Researcher: The target is a DUF4262 domain-containing protein: MVPEDEIGPGFAYTIGLSHTHGASELAMFGLDVHAMHRMLNRLGAKSAAGTVLTEGQRHSDVADGHQVALRQVDLRWYRTFFGKAIGFYRRPPFPVSQVAWPDVDDRFHWEEQAEEGHRESQPQLWLPPSEHPVGTWTAEL

The starting nanobody, numbered sequentially rather than by an antibody scheme, is: QLQLVESGGGLVQAGGSMRLSCAASRNIAGFDIGWHRQAPGKQRELVAYISDTSTYYADSVKGRFTISRDNTKNTVYLQMNSLKVEDTAVYYCAALDKYEFRYYWGQGTQVTVSS

Backbone model:
């Protein structure tokens, strides 16, 4: 896990799911690292039990009372966020899915109707860096 | 569980000022807390929020509204100055607990700005 202070809000990701099952690694942003760790562990346990985690899925058993959404991470973000996974695997591409959490009305940060404050809570890593909105997550690119 | 109770709403003349309070039932350090409003016939919109490190204001209220927090009283304030008739709405306090990932809402307080 990477502490919040180095890149903005904290983020967390898994290392090893691709090794054991060919499953996607999971990444999460913008919450407390313990909360993100719990949710990533819940999804990782589903993956280890044979659930296939793919782009566009919604999962309601991960965050109490809300769905989380899976979005496939564009490879051009890997050096920015996933250096430890690159070191572990030594050869990208290993797949990574971003686990997104919604605003108070269950709208995700990429949706037009989401609250303005929610849009900066998480990056949109399915977009190439050149297409990503300028803001908190792109300030050092 | 977190309970949020709004207070301070009421009737005010255009150009006037009003302060809303959002009292939390426990410590709010580490929460993101915001004020939303819903005018008749409109969707609820975020007005302002405050986190540990930053504040946000909607363009329609910048320069007129100020959000602040007193963690010793577990209270968030919205100071509203230079009020306009279009500020008339029910104002709701909402909080995000980023440790448990849980949203909480208050019951709302009516603000009516008369010309």

Modeller: The structures, and the verdicts on whether a change strengthens, weakens or preserves binding, are all computed rather than measured.

Researcher: What does Y103L, in the binder's CDR3, do?

Modeller: Predicted binding is reduced. The tyrosine lies against target H66, D103 and V104 and hydrogen-bonds to the backbone of target P102. With leucine, the binder cannot be placed reliably. The likely reason is that leucine supplies neither the broad ring nor the hydroxyl. The starting design remains the baseline.

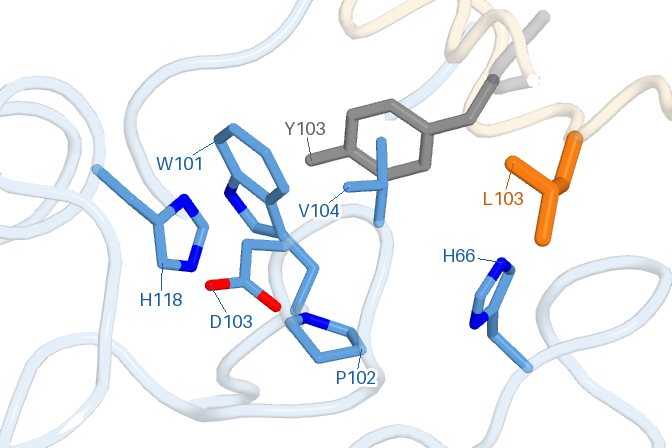
Y103L near target H66, P102, D103 and V104, with the old side chain gray, the new one orange and target residues blue. Only one of the repeated predictions is pictured each time, with dashes for its possible hydrogen bonds; only those that persist from model to model count as bonds in the text.

Researcher: And K98R with Y103V, both in CDR3?

Modeller: That variant is expected to be a weaker binder. Binder K98 rests against target L31 and makes a backbone-to-backbone hydrogen bond with target D32. Arginine preserves the charge, while valine removes the ring at 103. No trustworthy complex emerges, and the two effects cannot be separated.

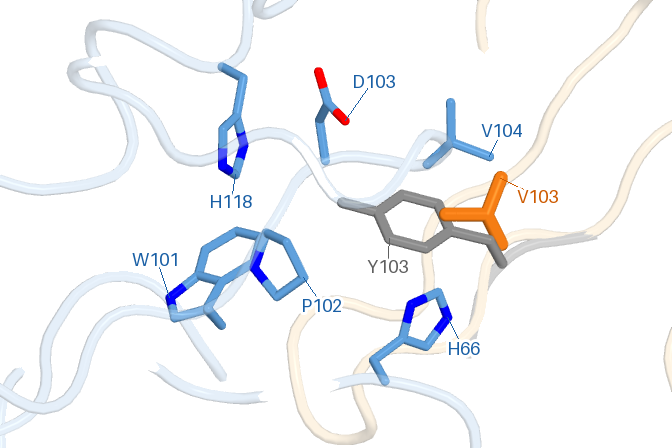
Y103V overlaid on the earlier pose, near target H66, P102, D103 and V104.

Researcher: What about K98L alone?

Modeller: It is expected to hurt. Leucine might seem a natural partner for target L31, but the binding mode becomes uncertain. Lysine's charge may matter beside the acidic target D32, though the baseline shows no salt bridge there.

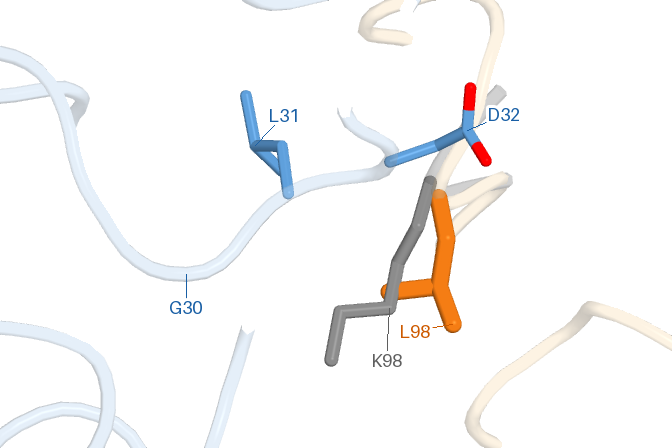
K98L overlaid on the earlier pose, beside target G30, L31 and D32.

Researcher: How does the polar K98N compare with the baseline?

Modeller: Predicted binding is again reduced, with no dependable placement. Asparagine has the same backbone groups to offer target D32, but lacks the charge and the long carbon chain that can lie along target L31. Polarity alone seems insufficient.

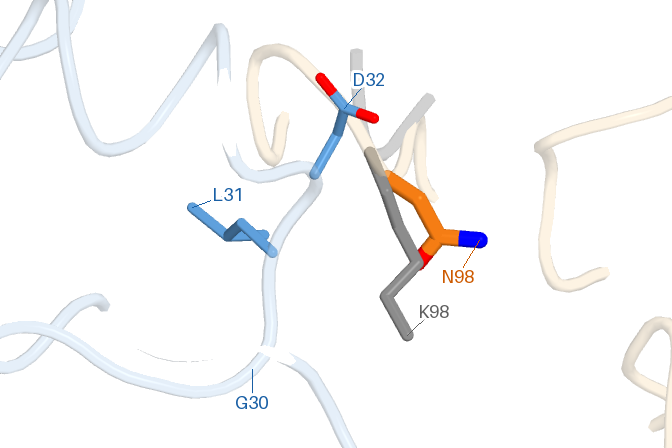
K98N superimposed on the earlier pose, with target G30, L31 and D32.

Researcher: Suppose K98F is combined with Y103M?

Modeller: The pair is expected to hurt, so the baseline stands. Phenylalanine puts a rigid ring where lysine meets target L31, and methionine cannot reproduce tyrosine's hydrogen bond to target P102. Either could be responsible, as the modelled complex is too uncertain to read.

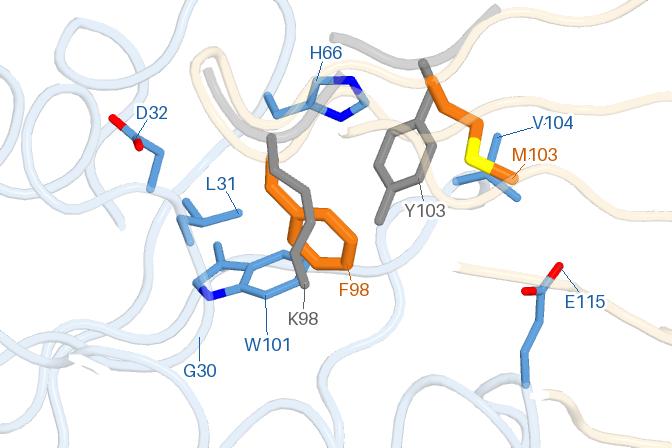
Y103M and K98F overlaid on the earlier pose, near target L31, D32, H66 and V104.

Researcher: What happens with I33V, in CDR1?

Modeller: Predicted binding is greatly improved, and this becomes the baseline. Neither isoleucine nor valine makes lasting contact with the target, so the contacts do not explain the gain. Trimming a methyl group might alter how the nanobody supports its loops, but that is conjecture.

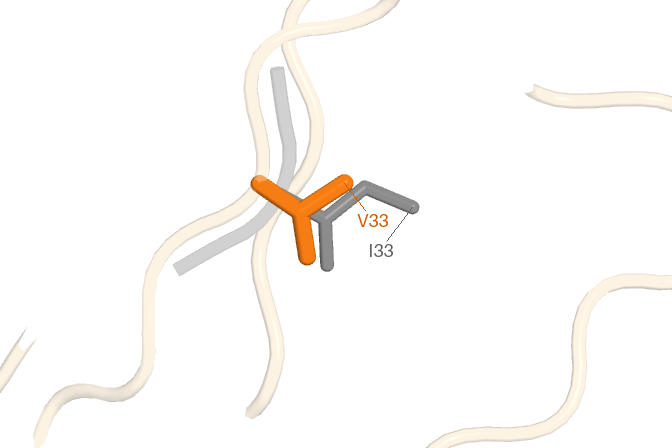
I33V, with no target residue close enough to be drawn.

Researcher: With V33 in place, what about Y49D in CDR2 plus Y103A?

Modeller: This is expected to be a far weaker binder. Binder Y49 only grazes target G117, and aspartate introduces a negative charge near an acidic stretch of the target. Alanine removes the ring that meets target H66, D103 and V104. Both are plausible costs, and the variant has no reliable placement.

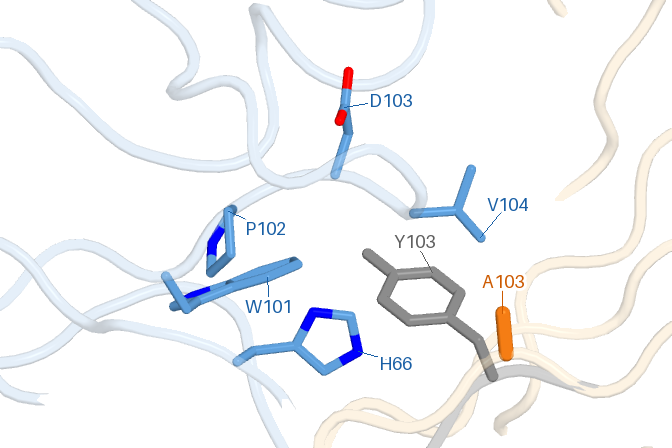
Y103A overlaid on the earlier pose, near target H66, P102, D103 and V104.

Researcher: And S54G in CDR2 with Y103W?

Modeller: Predicted binding is reduced. Binder position 54 has no persistent target contact either way. Tryptophan still lies against target D103 and V104, but loses the H66 contact and the hydrogen bond to P102. This suggests that an aromatic ring is only part of what the site needs, though the step does not isolate it.

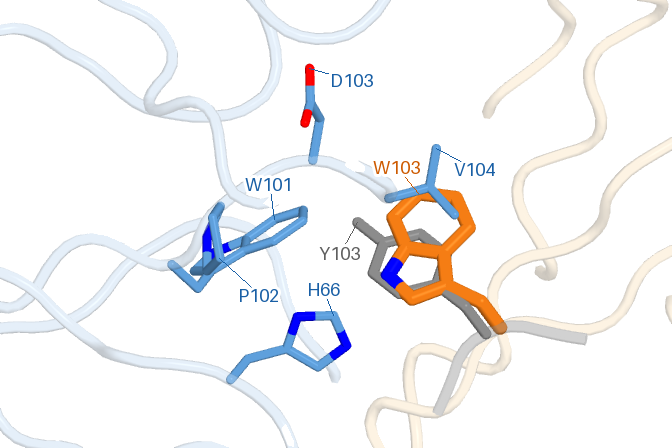
Y103W among target H66, W101, P102, D103 and V104.

Researcher: How does Y56N, in CDR2, fare alongside Y103L?

Modeller: Together they are expected to hurt badly, leaving no credible pose. Asparagine removes the binder ring that touches target E116, while leucine gives up the hydroxyl available to target P102. Y103L is already unfavorable on the starting design, so the share due to Y56N is unclear.

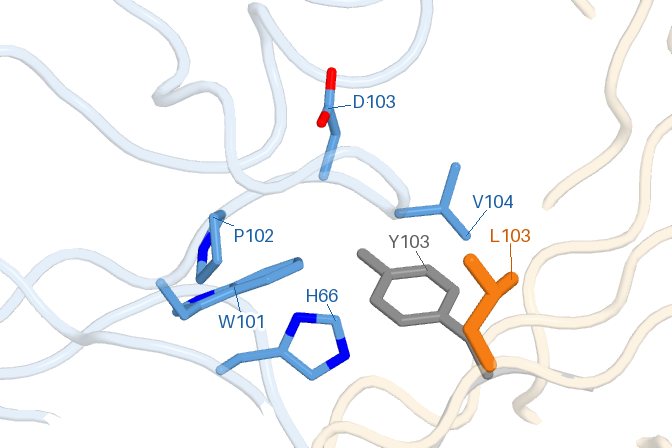
Y103L superimposed on the earlier pose, with target H66, P102, D103 and V104.

Researcher: What does Y99H do in CDR3?

Modeller: Predicted binding is sharply reduced. Binder Y99 leans against target D32 and has a backbone hydrogen bond with target R38. Histidine offers a smaller, more polar ring, but the complex is too uncertain to show why that is costly on this baseline.

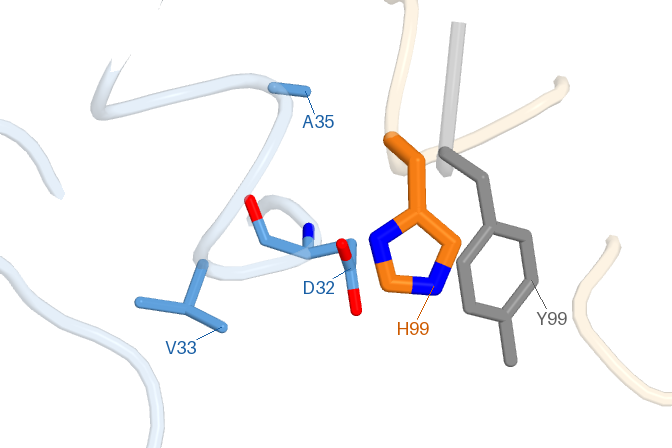
Y99H overlaid on the earlier pose, beside target D32, V33 and A35.

Researcher: What about S54G with Y56V?

Modeller: This is expected to be a stronger binder, and both changes join V33 in the baseline. Valine keeps the contact with target E116 and also meets G117, while binder G54 makes no stable contact. A compact side chain may sit closer to this helix, or glycine may let CDR2 adjust. Neither can take sole credit.

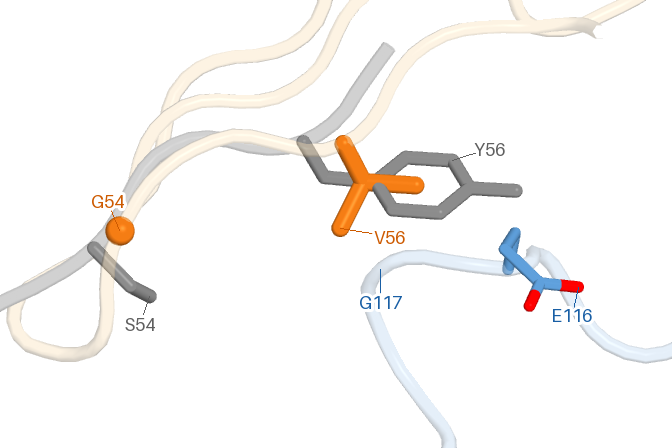
Y56V and S54G, with target E116 and G117.

Researcher: And the neighboring CDR3 changes Y99W and E100S?

Modeller: Predicted binding is much reduced, and the placement becomes unreliable. Serine cannot maintain binder E100's salt bridge with target R38, and tryptophan adds bulk beside target D32. Lost charge pairing, crowding or both could explain it.

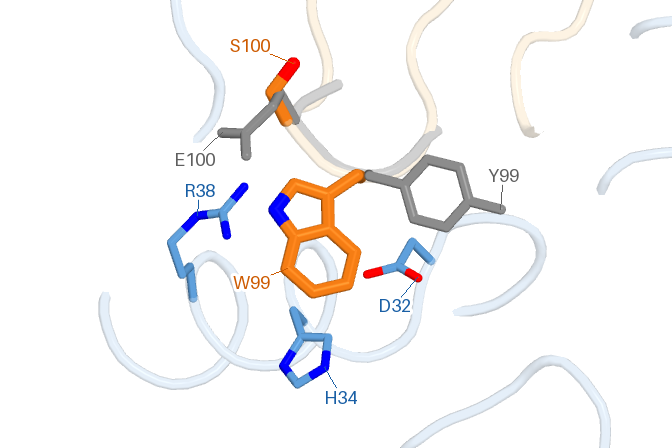
Y99W and E100S near target D32, H34 and R38.

Researcher: What if T53L, in CDR2, accompanies Y99H?

Modeller: The pair is expected to help, and both enter the baseline. Binder T53 only brushes target T136, whereas leucine rests against target E120, plausibly along its carbon chain. Binder H99 touches target D32 and H34 and forms backbone hydrogen bonds with H34 and A35, replacing the one with R38. Binder F101 meanwhile loses contact with target P102. Since Y99H alone fares badly on the earlier baseline, histidine's value seems to depend on its context, here L53, G54 and V56.

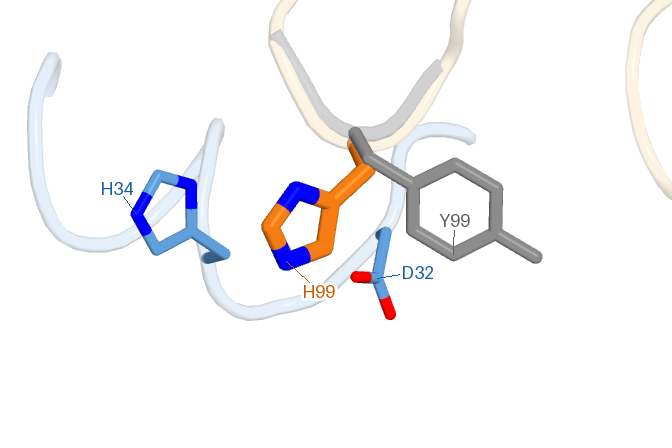
Y99H beside target D32 and H34.

Researcher: How does K98Y do on this baseline?

Modeller: It is expected to hurt severely. With tyrosine replacing the lysine beside target L31 and D32, no convincing pose is predicted. Like the other substitutions here, it suggests a preference for lysine's slender, flexible, charged side chain.

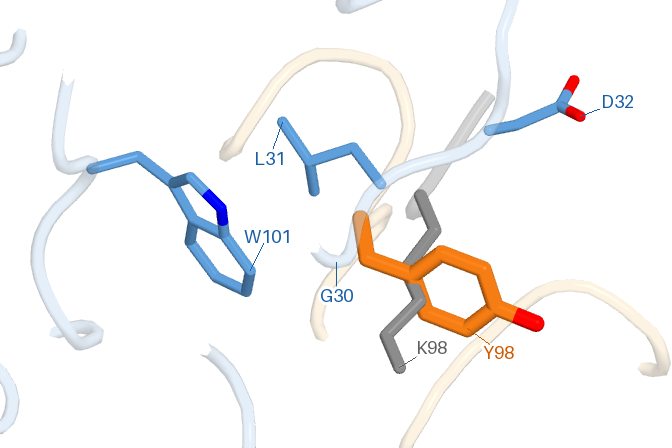
K98Y overlaid on the earlier pose, near target G30, L31, D32 and W101.

Researcher: What about L53D with H99G?

Modeller: A far weaker binder is expected. Aspartate may repel target E120, while glycine removes the ring against target D32 and H34 and could loosen CDR3. Both are inferences, because the new contacts cannot be established.

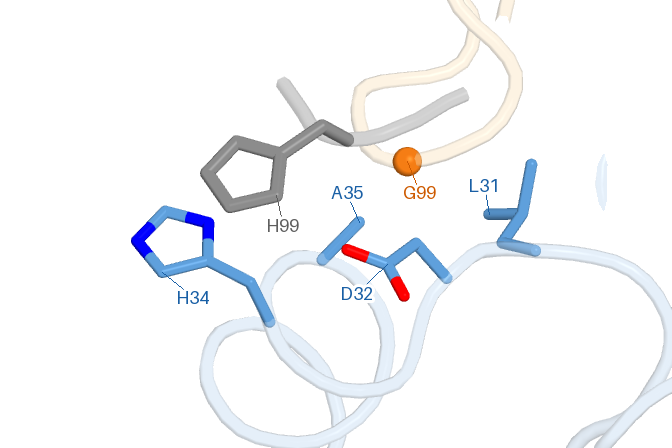
H99G superimposed on the earlier pose, with target L31, D32, H34 and A35.

Researcher: And L53N with V56A?

Modeller: Predicted binding is greatly reduced, with no well-defined complex. Both changes remove nonpolar surface from CDR2, where L53 meets target E120 and V56 meets target E116. That surface probably matters, although this step cannot apportion the loss.

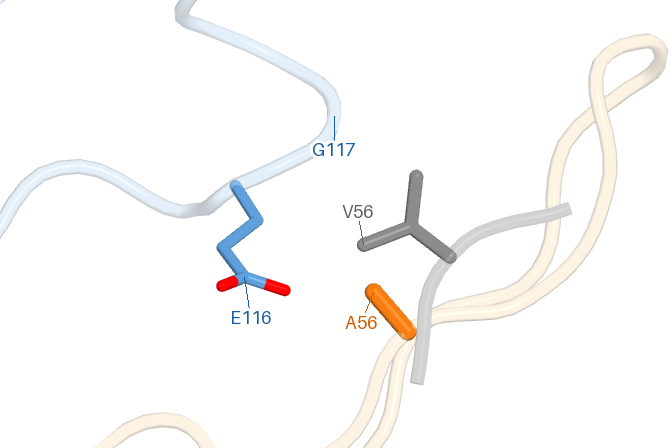
V56A beside target E116 and G117.

Researcher: Which design ranks best overall?

Modeller: The one carrying I33V, T53L, S54G, Y56V and Y99H. It has a confidently modelled interface and is expected to be a far stronger binder than the start: QLQLVESGGGLVQAGGSMRLSCAASRNIAGFDVGWHRQAPGKQRELVAYISDLGTVYADSVKGRFTISRDNTKNTVYLQMNSLKVEDTAVYYCAALDKHEFRYYWGQGTQVTVSS

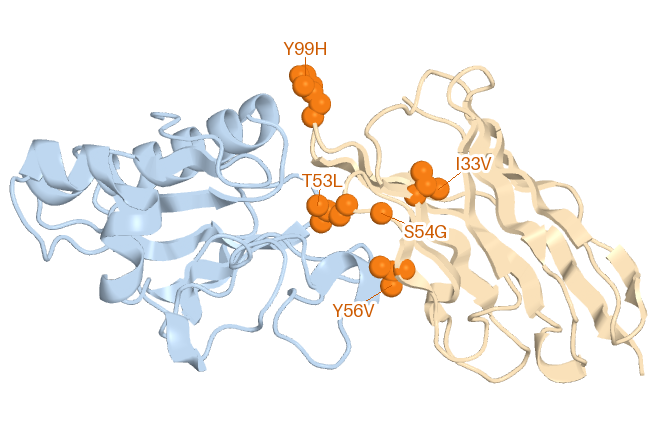
The whole final complex, with the target pale blue, the binder pale orange and side chains that differ from the start as orange spheres.

Researcher: What does this target want from a binder?

Modeller: The predictions favor a CDR3 with tyrosine at 103, its ring against target H66, D103 and V104, with hydrogen bonds to the backbone of P102 and V104. They also favor lysine at 98, beside target L31 and D32. Every variant replacing either ranks lower.

Binder L96 and F101 provide hydrophobic contact with target W101, and F101 also reaches L31, M39, A63 and H66. Salt bridges join binder E100, R102 and R44 to target R38, D64 and D105, respectively. In the framework, H36 and L46 meet target E115, and W105 meets target V104. These roles rest on the modelled structure, since no step isolates them.

In CDR2, the predictions favor nonpolar L53 and V56 against target E120 and E116, alongside G54 and with Y49 retained by target G117. Histidine at 99 is favored in that company, and valine at 33 is strongly favored despite lacking steady contact. They argue against combinations that put aspartate near the target's acidic stretch, strip nonpolar surface from CDR2 or remove the acidic partner of target R38.